# Side-chain changes in a nanobody modelled against ketopantoate hydroxymethyltransferase

Target, ketopantoate hydroxymethyltransferase from Paenibacillaceae (possibly a single domain): MIESTLLKELATHVNTRIAKVVLNKTYVITEFTVKQVSKSVVNLEYMIPLGSVDSVSLIELRAADGTVLTSNDVYIPLTSDTIIKQPITVKEVA

Starting nanobody (residues numbered sequentially, not by an antibody scheme): DVQLVESGGGLVQPGGSLRLSCAASGRSLSTYIVGWFRQAPGKAREFVVAIDPDGDTFDAVSLEGRFTISRDNAKNTVYLQINSLRPEDTAVYYCASRDPRKQYNLSDEKDYRYWGQGTLVTVSS

The two are predicted to dock like this:
Amino acid sequence: MIESTLLKELATHVNTRIAKVVLNKTYVITEFTVKQVSKSVVNLEYMIPLGSVDSVSLIELRAADGTVLTSNDVYIPLTSDTIIKQPITVKEVA
Amino acid sequence: DVQLVESGGGLVQPGGSLRLSCAASGRSLSTYIVGWFRQAPGKAREFVVAIDPDGDTFDAVSLEGRFTISRDNAKNTVYLQINSLRPEDTAVYYCASRDPRKQYNLSDEKDYRYWGQGTLVTVSS
């Protein structure tokens, strides 16, 4: 079994790699309101301002160099400033 | 100030390829976002692709990955490779630059401060 200490270290590495959010391939958010590791979970929060895009159809988390780390098809019409909470759990598959 | 000059436009056949260049003078492009826009006759100017200082690239979804941007900081030049050219790609192509920020829309042309004069690409019928 992978020890909880190593799982936390892996989650910390994931958190370090995440540099930005890209919406619909062209809208970039580089500031997270929450970006921290707790118990092998990367906890991310960021705000999508009203007027940034009409609706969100794709959310990518990217490294600074553009490597896509996560990619999610979504449908979020924006009628107000919207906070996204995105946990990423690092776990052993057995 | 940054002066941007596009080159490499011309007449090409459908299915062909073309490489456009955007050479900068006055300042290094290395800390700027550089984007390519195009304007077909009678249409609004539209976003094609951009590259940021870290080398991340951003494509207009509708262009199906046929447009590849790259940067050569030693030559202070950004390139646009256009593959599988179609008659619909006929347009004047502009390069433009802007500063990165905490958040930004790469497709919003009003945020780009420096613009080239454009280079015409014509895809023959």

All structures and binding effects described here were computed, and none was measured.

Mutant 1. The change p.Asn105Tyr greatly reduced predicted binding relative to the template, the best design so far, which was then the starting nanobody. In CDR3, Asn105 had rested against target Tyr27. The mutant could not be placed reliably on the target, so an aromatic ring may have been too bulky here. The template was retained.

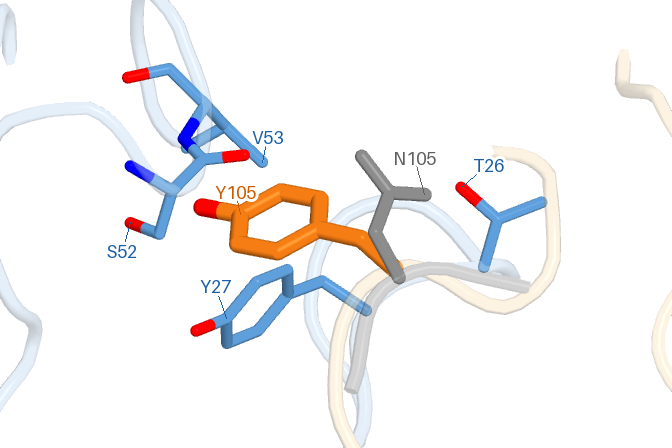
Close-up of p.Asn105Tyr laid onto the template's pose near target Thr26, Tyr27, Ser52 and Val53, with the old side chain gray, the new one orange and target residues blue. Throughout, dashed lines are the polar contacts of just the one model drawn; only those that persist from model to model count as bonds in the text.

Mutant 2. With p.Gln103Phe, predicted binding was clearly improved. Gln103 of CDR3 had hydrogen-bonded to target Tyr27 and lain against Tyr27, Ile29 and Pro49. Phenylalanine gave up the hydrogen bond but covered the same residues and reached target Met47, while nanobody Arg101 gained a backbone hydrogen bond to target Thr30. Fuller coverage of this largely nonpolar patch probably outweighed the lost bond. This mutant became the template.

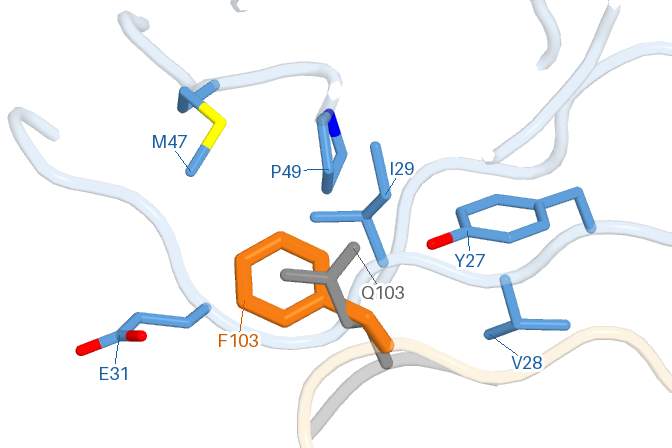
The p.Gln103Phe change with target Tyr27, Ile29, Met47 and Pro49.

Mutant 3. Predicted binding was greatly reduced by p.Phe58Glu/p.Asp59Ser in CDR2, and no dependable pose emerged. Phe58 had lain across target Val22, Val28 and Arg62, whereas Asp59 only grazed target Lys25 and Thr26. Putting a carboxylate against the valines was the likelier cause, although the changes were not separated. Neither was kept.

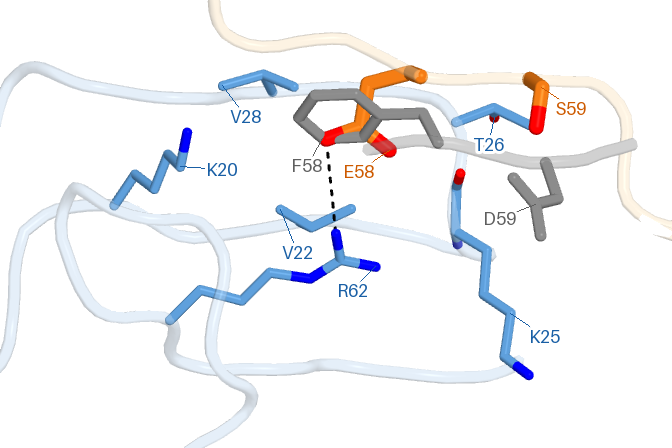
The p.Phe58Glu/p.Asp59Ser changes with target Val22, Lys25, Thr26, Val28 and Arg62.

Mutant 4. The CDR3 pair p.Arg101Gly/p.Phe103Pro greatly reduced predicted binding. Gly101 made no stable contact with the target, and Pro103 reached target Tyr27 and Ile29 but no longer Met47 or Pro49. Nanobody residues 101 and 102 both lost their backbone hydrogen bonds to target Thr30, and nanobody Asp54 left target Ala64. A flexible glycine and a rigid proline may together have reshaped the loop. The pair was dropped.

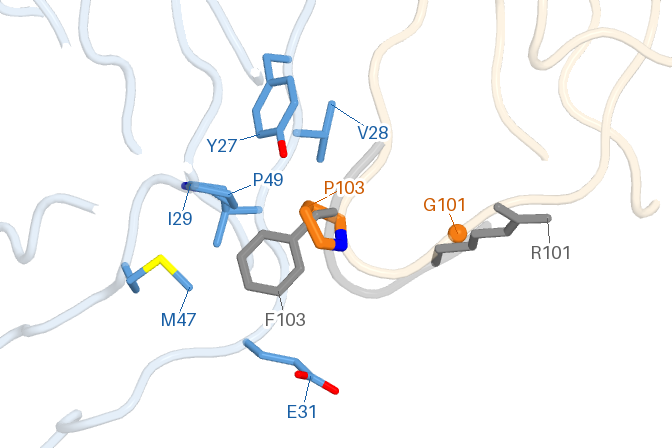
The p.Arg101Gly/p.Phe103Pro changes with target Tyr27, Ile29, Glu31, Met47 and Pro49.

Mutant 5. For p.Lys102Leu, predicted binding was sharply reduced. Lys102 of CDR3 had lain along target Glu31 and formed a salt bridge with it. Leucine preserved the backbone hydrogen bonds to target Thr30 but lost all contact with Glu31, suggesting that this acidic loop needed a long, positively charged partner. Lysine was retained.

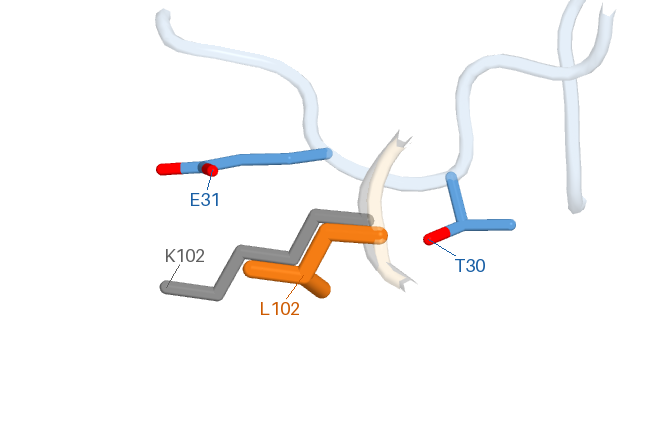
The p.Lys102Leu change beside target Thr30 and Glu31.

Mutant 6. The change p.Asp56Ala clearly improved predicted binding. Asp56 of CDR2 had formed salt bridges with target Lys20 and Arg62, but it also sat against target Asp65 and Gly66. Alanine only brushed this region. Nanobody Asp54 now paired with target Lys20, and nanobody Ser107 met target Thr26. Removing a negative charge from beside target Asp65, while a neighbour took over a salt bridge, plausibly explained the gain. The mutant became the template.

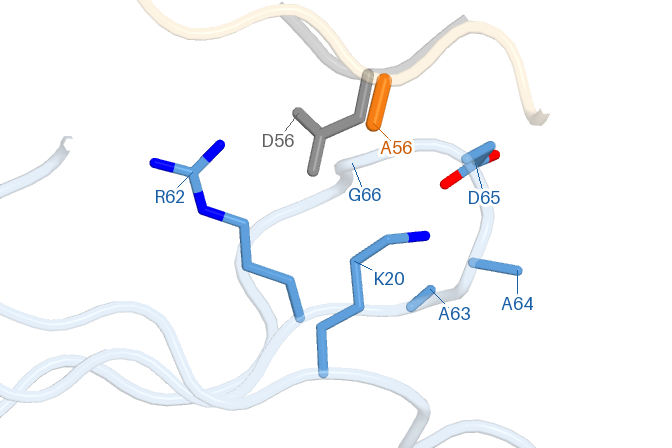
The p.Asp56Ala change with target Lys20, Arg62, Ala64, Asp65 and Gly66.

Mutant 7. Combining p.Ala56Asp/p.Leu106Asp greatly reduced predicted binding and left the pose unresolved. The first change restored an aspartate that had been less favourable but compatible with a defined complex. The second put a charge on CDR3 residue 106, where leucine had covered target Thr26 and Val28 and shared a main-chain hydrogen bond with Thr26. Loss of that nonpolar cover probably added to the damage. Both changes were discarded.

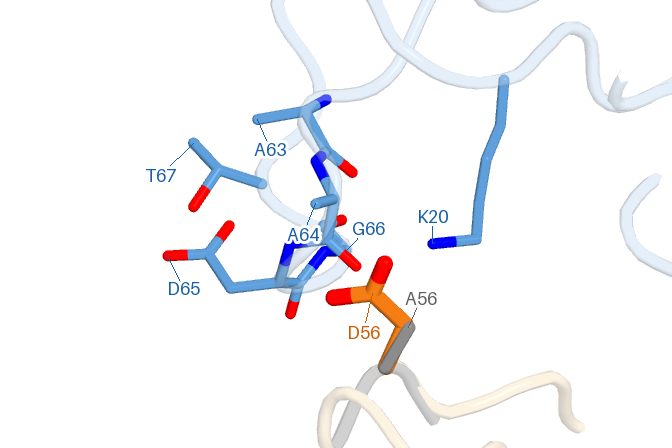
The p.Ala56Asp change laid onto the template's pose near target Lys20, Ala64, Asp65 and Gly66.

Mutant 8. Predicted binding was also strongly reduced by p.Ala56Leu. Unlike alanine, leucine pressed against target Arg62, and nanobody Thr57 lost its backbone hydrogen bond to that residue. Nanobody Phe58 left target Val22 for Lys25 and Thr26, and framework Phe47 lost target Thr26. The larger side chain appeared to displace CDR2, so alanine was kept.

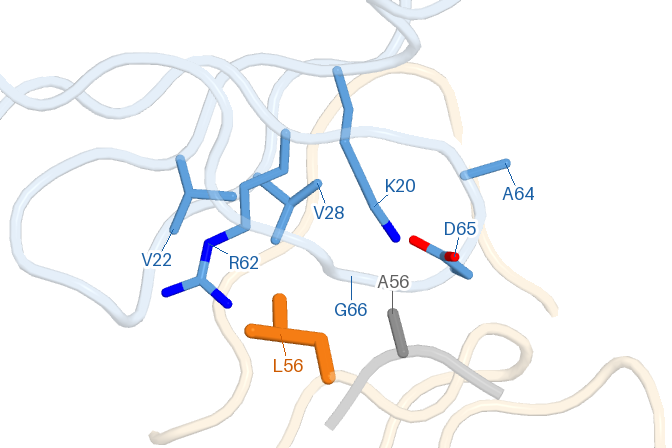
The p.Ala56Leu change with target Lys20, Val22, Arg62 and Asp65.

Mutant 9. With p.Tyr104Trp, predicted binding was clearly reduced. Like tyrosine, tryptophan at this CDR3 position lay against target Val28 and hydrogen-bonded to it main chain to main chain, and it additionally reached target Thr30. However, nanobody Phe47, Thr57 and Phe58 lost their contacts with target Thr26, Arg62 and Val22, respectively. The larger ring may have been accommodated at the expense of the rest of the interface. The template stood.

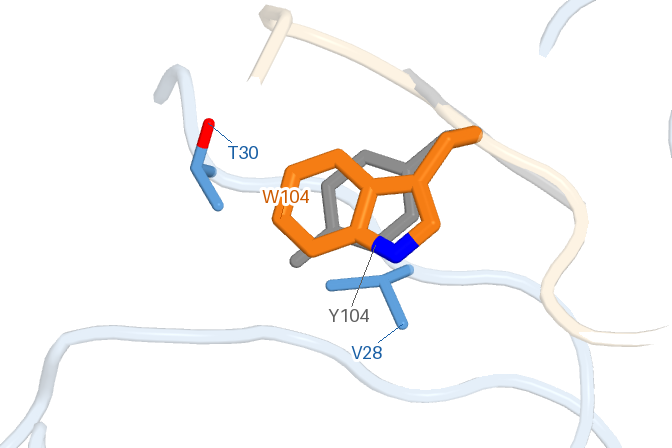
The p.Tyr104Trp change beside target Val28 and Thr30.

Mutant 10. The single change p.Phe58Arg greatly reduced predicted binding, and no trustworthy complex was obtained. Arginine replaced the CDR2 ring that had covered target Val22 and Val28, and would have brought a positive charge close to target Arg62. Together with mutant 3, this suggested that the site favoured a nonpolar side chain over either charge. Phenylalanine was retained.

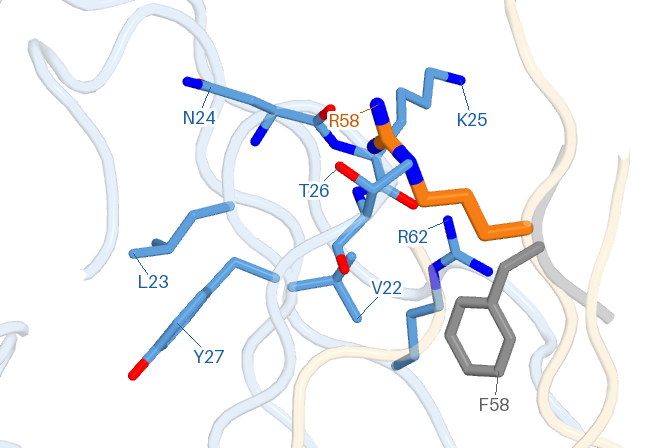
The p.Phe58Arg change laid onto the template's pose near target Val22, Lys25, Thr26 and Arg62.

Mutant 11. The pair p.Asp52Glu/p.Asn105Arg left predicted binding greatly reduced, with no reliable pose. Asp52 of CDR2 had formed a salt bridge with target Lys20, and Asn105 had adjoined target Tyr27. Glutamate kept the charge but lengthened its reach, while arginine added bulk where tyrosine had already fared poorly. Either could have been responsible, and neither was carried forward.

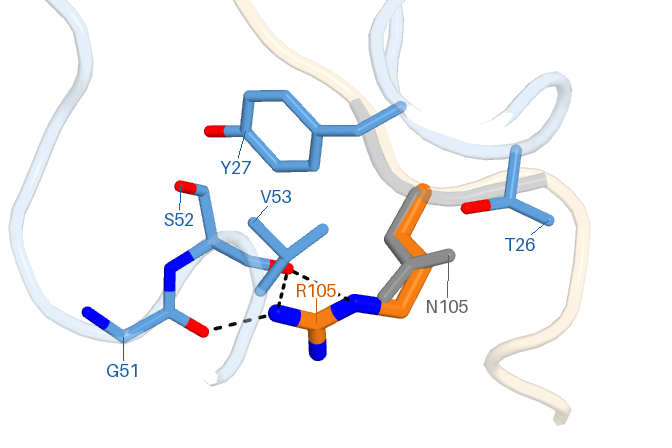
The p.Asn105Arg change with target Thr26, Tyr27, Gly51, Ser52 and Val53.

Mutant 12. A large reduction in predicted binding followed p.Tyr104Lys. Lysine made only glancing contact with target Thr26, Tyr27 and Val28, and the main-chain hydrogen bond to Val28 disappeared. Nanobody Arg101 and Lys102 also lost their backbone bonds to target Thr30. A long, charged side chain beside the valine seemed to loosen CDR3 from the target strand. The change was rejected.

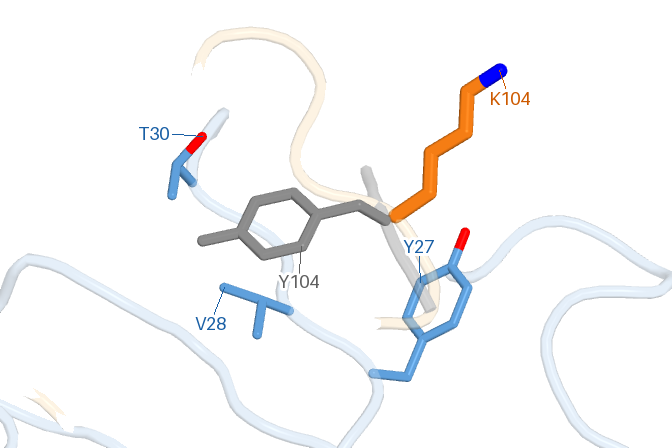
The p.Tyr104Lys change with target Tyr27, Val28 and Thr30.

Mutant 13. Predicted binding was essentially unchanged by p.Gly55Ala. Both glycine and alanine at this CDR2 position merely skirted target Asp65, although nanobody Ala56 now lay against it. The added methyl group apparently sat too far out to matter, and the template was kept.

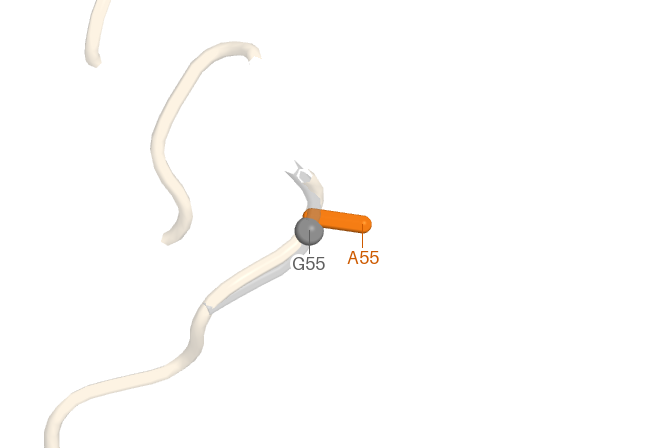
The p.Gly55Ala change, with no target residue near enough to be drawn.

Mutant 14. The change p.Phe103Val clearly reduced predicted binding. Valine stayed against target Tyr27 and Ile29 but fell short of Met47 and Pro49, and nanobody Arg101 lost its backbone bond to target Thr30. Nonpolar character alone therefore seemed insufficient without the length to span the patch. Phenylalanine remained in the template.

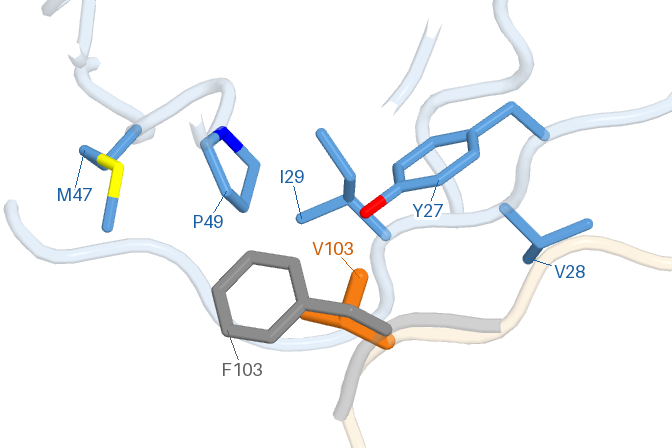
The p.Phe103Val change with target Tyr27, Ile29, Met47 and Pro49.

Mutant 15. With p.Phe103Arg/p.Tyr104Ser, predicted binding was clearly improved. Arg103 spanned target Tyr27, Ile29, Met47 and Pro49, as phenylalanine had, and added a salt bridge to target Glu31 and a hydrogen bond to the Met47 backbone. Ser104 gave up the side-chain contact with target Val28 but kept the main-chain bond. Nanobody Asn105 gained a hydrogen bond to target Thr26, while some CDR3 contacts with target Thr26 and Thr30 were lost. Arginine's long stem and charged tip plausibly suited a nonpolar patch with a polar rim, but the gain could not be assigned to either change alone. Both entered the template.

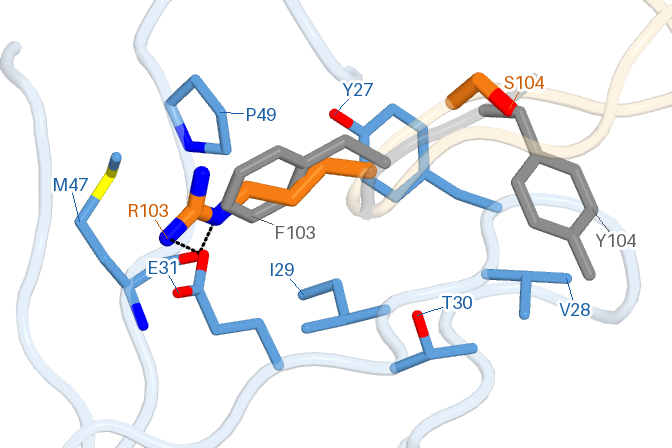
The p.Phe103Arg/p.Tyr104Ser changes with target Tyr27, Val28, Ile29, Glu31, Met47 and Pro49.

Mutant 16. Predicted binding was clearly reduced by p.Arg103Lys. Lysine retained contact with target Tyr27, Ile29 and Pro49 and the bond to the Met47 backbone, but no longer lay against Met47 or paired with target Glu31. Nanobody Lys102 also lost its salt bridge to Glu31, though it regained a backbone bond to target Thr30. Arginine's broad, flat guanidinium group thus appeared to offer more than charge, and it was retained.

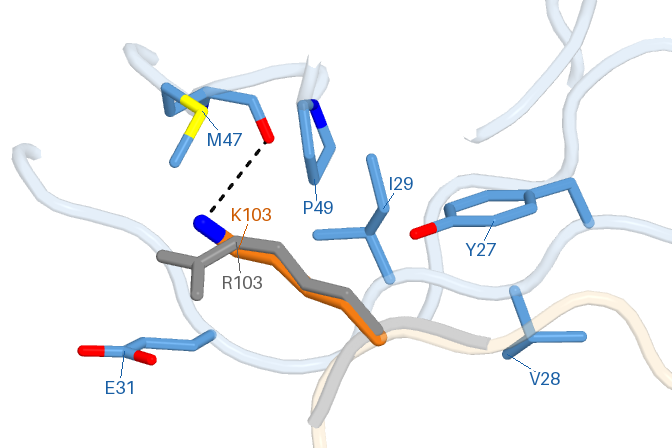
The p.Arg103Lys change with target Tyr27, Ile29, Glu31, Met47 and Pro49.

Mutant 17. The change p.Ser107Gly left predicted binding about the same. Ser107 of CDR3 had rested on target Thr26, which glycine scarcely reached. That contact apparently contributed little, and the template was not altered.

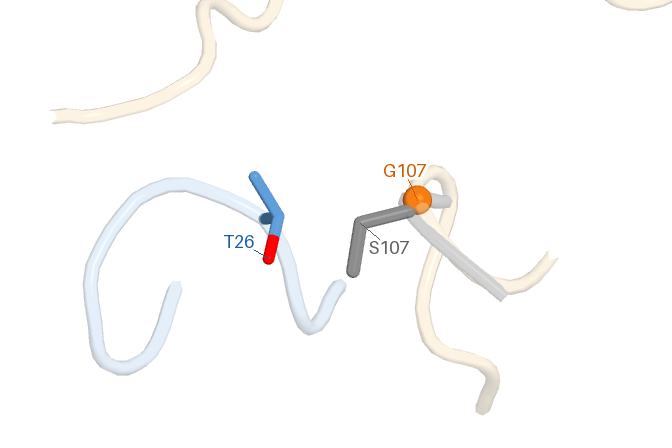
The p.Ser107Gly change beside target Thr26.

Mutant 18. For p.Lys102Arg, predicted binding was effectively unchanged. Arginine kept the main-chain bond to target Thr30 and still lay against target Glu31, though without a salt bridge. Given the result with leucine, a long basic side chain near Glu31 seemed to matter more than that particular bridge, at least with nanobody Arg103 present. Lysine was kept.

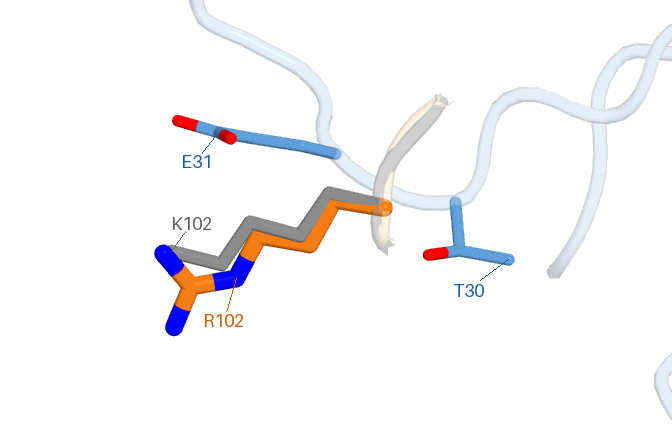
The p.Lys102Arg change beside target Thr30 and Glu31.

Mutant 19. Predicted binding was not appreciably altered by p.Asp59Trp. Like aspartate, tryptophan at this CDR2 position made only marginal contact with target Lys25 and Thr26. Tolerance of so different a side chain suggested a peripheral position, and pointed further to residue 58 as the cause in mutant 3. The template was retained.

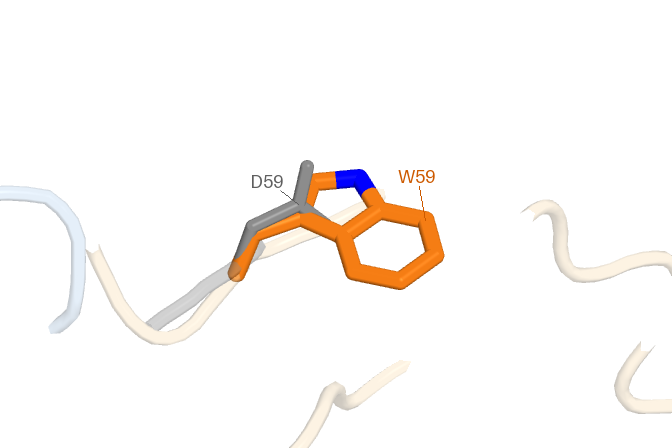
The p.Asp59Trp change, with no target residue close enough to be shown.

The best design overall was mutant 15, which differed from the starting nanobody by p.Asp56Ala/p.Gln103Arg/p.Tyr104Ser. Its predicted binding was greatly improved over the start, and its interface was modelled with confidence.

Final sequence: DVQLVESGGGLVQPGGSLRLSCAASGRSLSTYIVGWFRQAPGKAREFVVAIDPDGATFDAVSLEGRFTISRDNAKNTVYLQINSLRPEDTAVYYCASRDPRKRSNLSDEKDYRYWGQGTLVTVSS

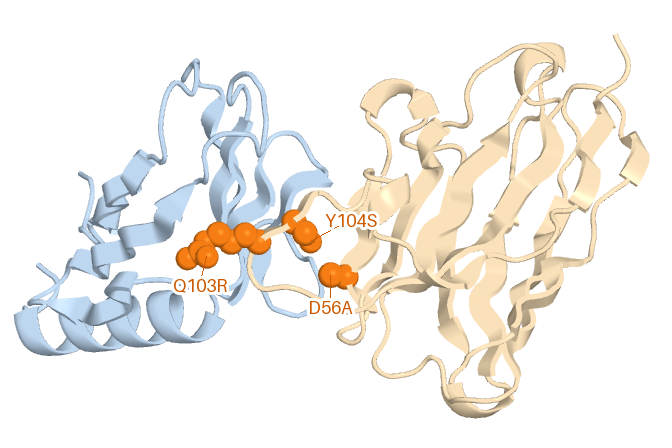
The whole final complex, with the target pale blue, the nanobody pale orange and the side chains that differ from the start shown as orange spheres.

The predictions favoured a binder whose CDR3 ran along the target strand and adjoining loop from Thr26 to Glu31, with main-chain hydrogen bonds from nanobody residues 102, 104 and 106 to target Thr30, Val28 and Thr26. Nanobody position 103 needed a side chain long and broad enough to cover target Tyr27, Ile29, Met47 and Pro49, preferably arginine, which also reached Glu31. Position 102 favoured lysine or arginine. Serine sufficed at 104 alongside Arg103, and Asn105 and Leu106 were best left in place.

In CDR2, the predictions favoured Phe58 over the target's Val22 and Val28, aspartates at 52 and 54 facing target Lys20, and a small neutral residue at 56, with the Thr57 backbone bonded to target Arg62. Nanobody positions 55, 59 and 107 tolerated the changes tried, without gain. The features to avoid were charge at 58, aspartate or bulk at 56, leucine at 102, short side chains at 103, tryptophan or lysine at 104, large residues at 105 and, probably, charge at 106.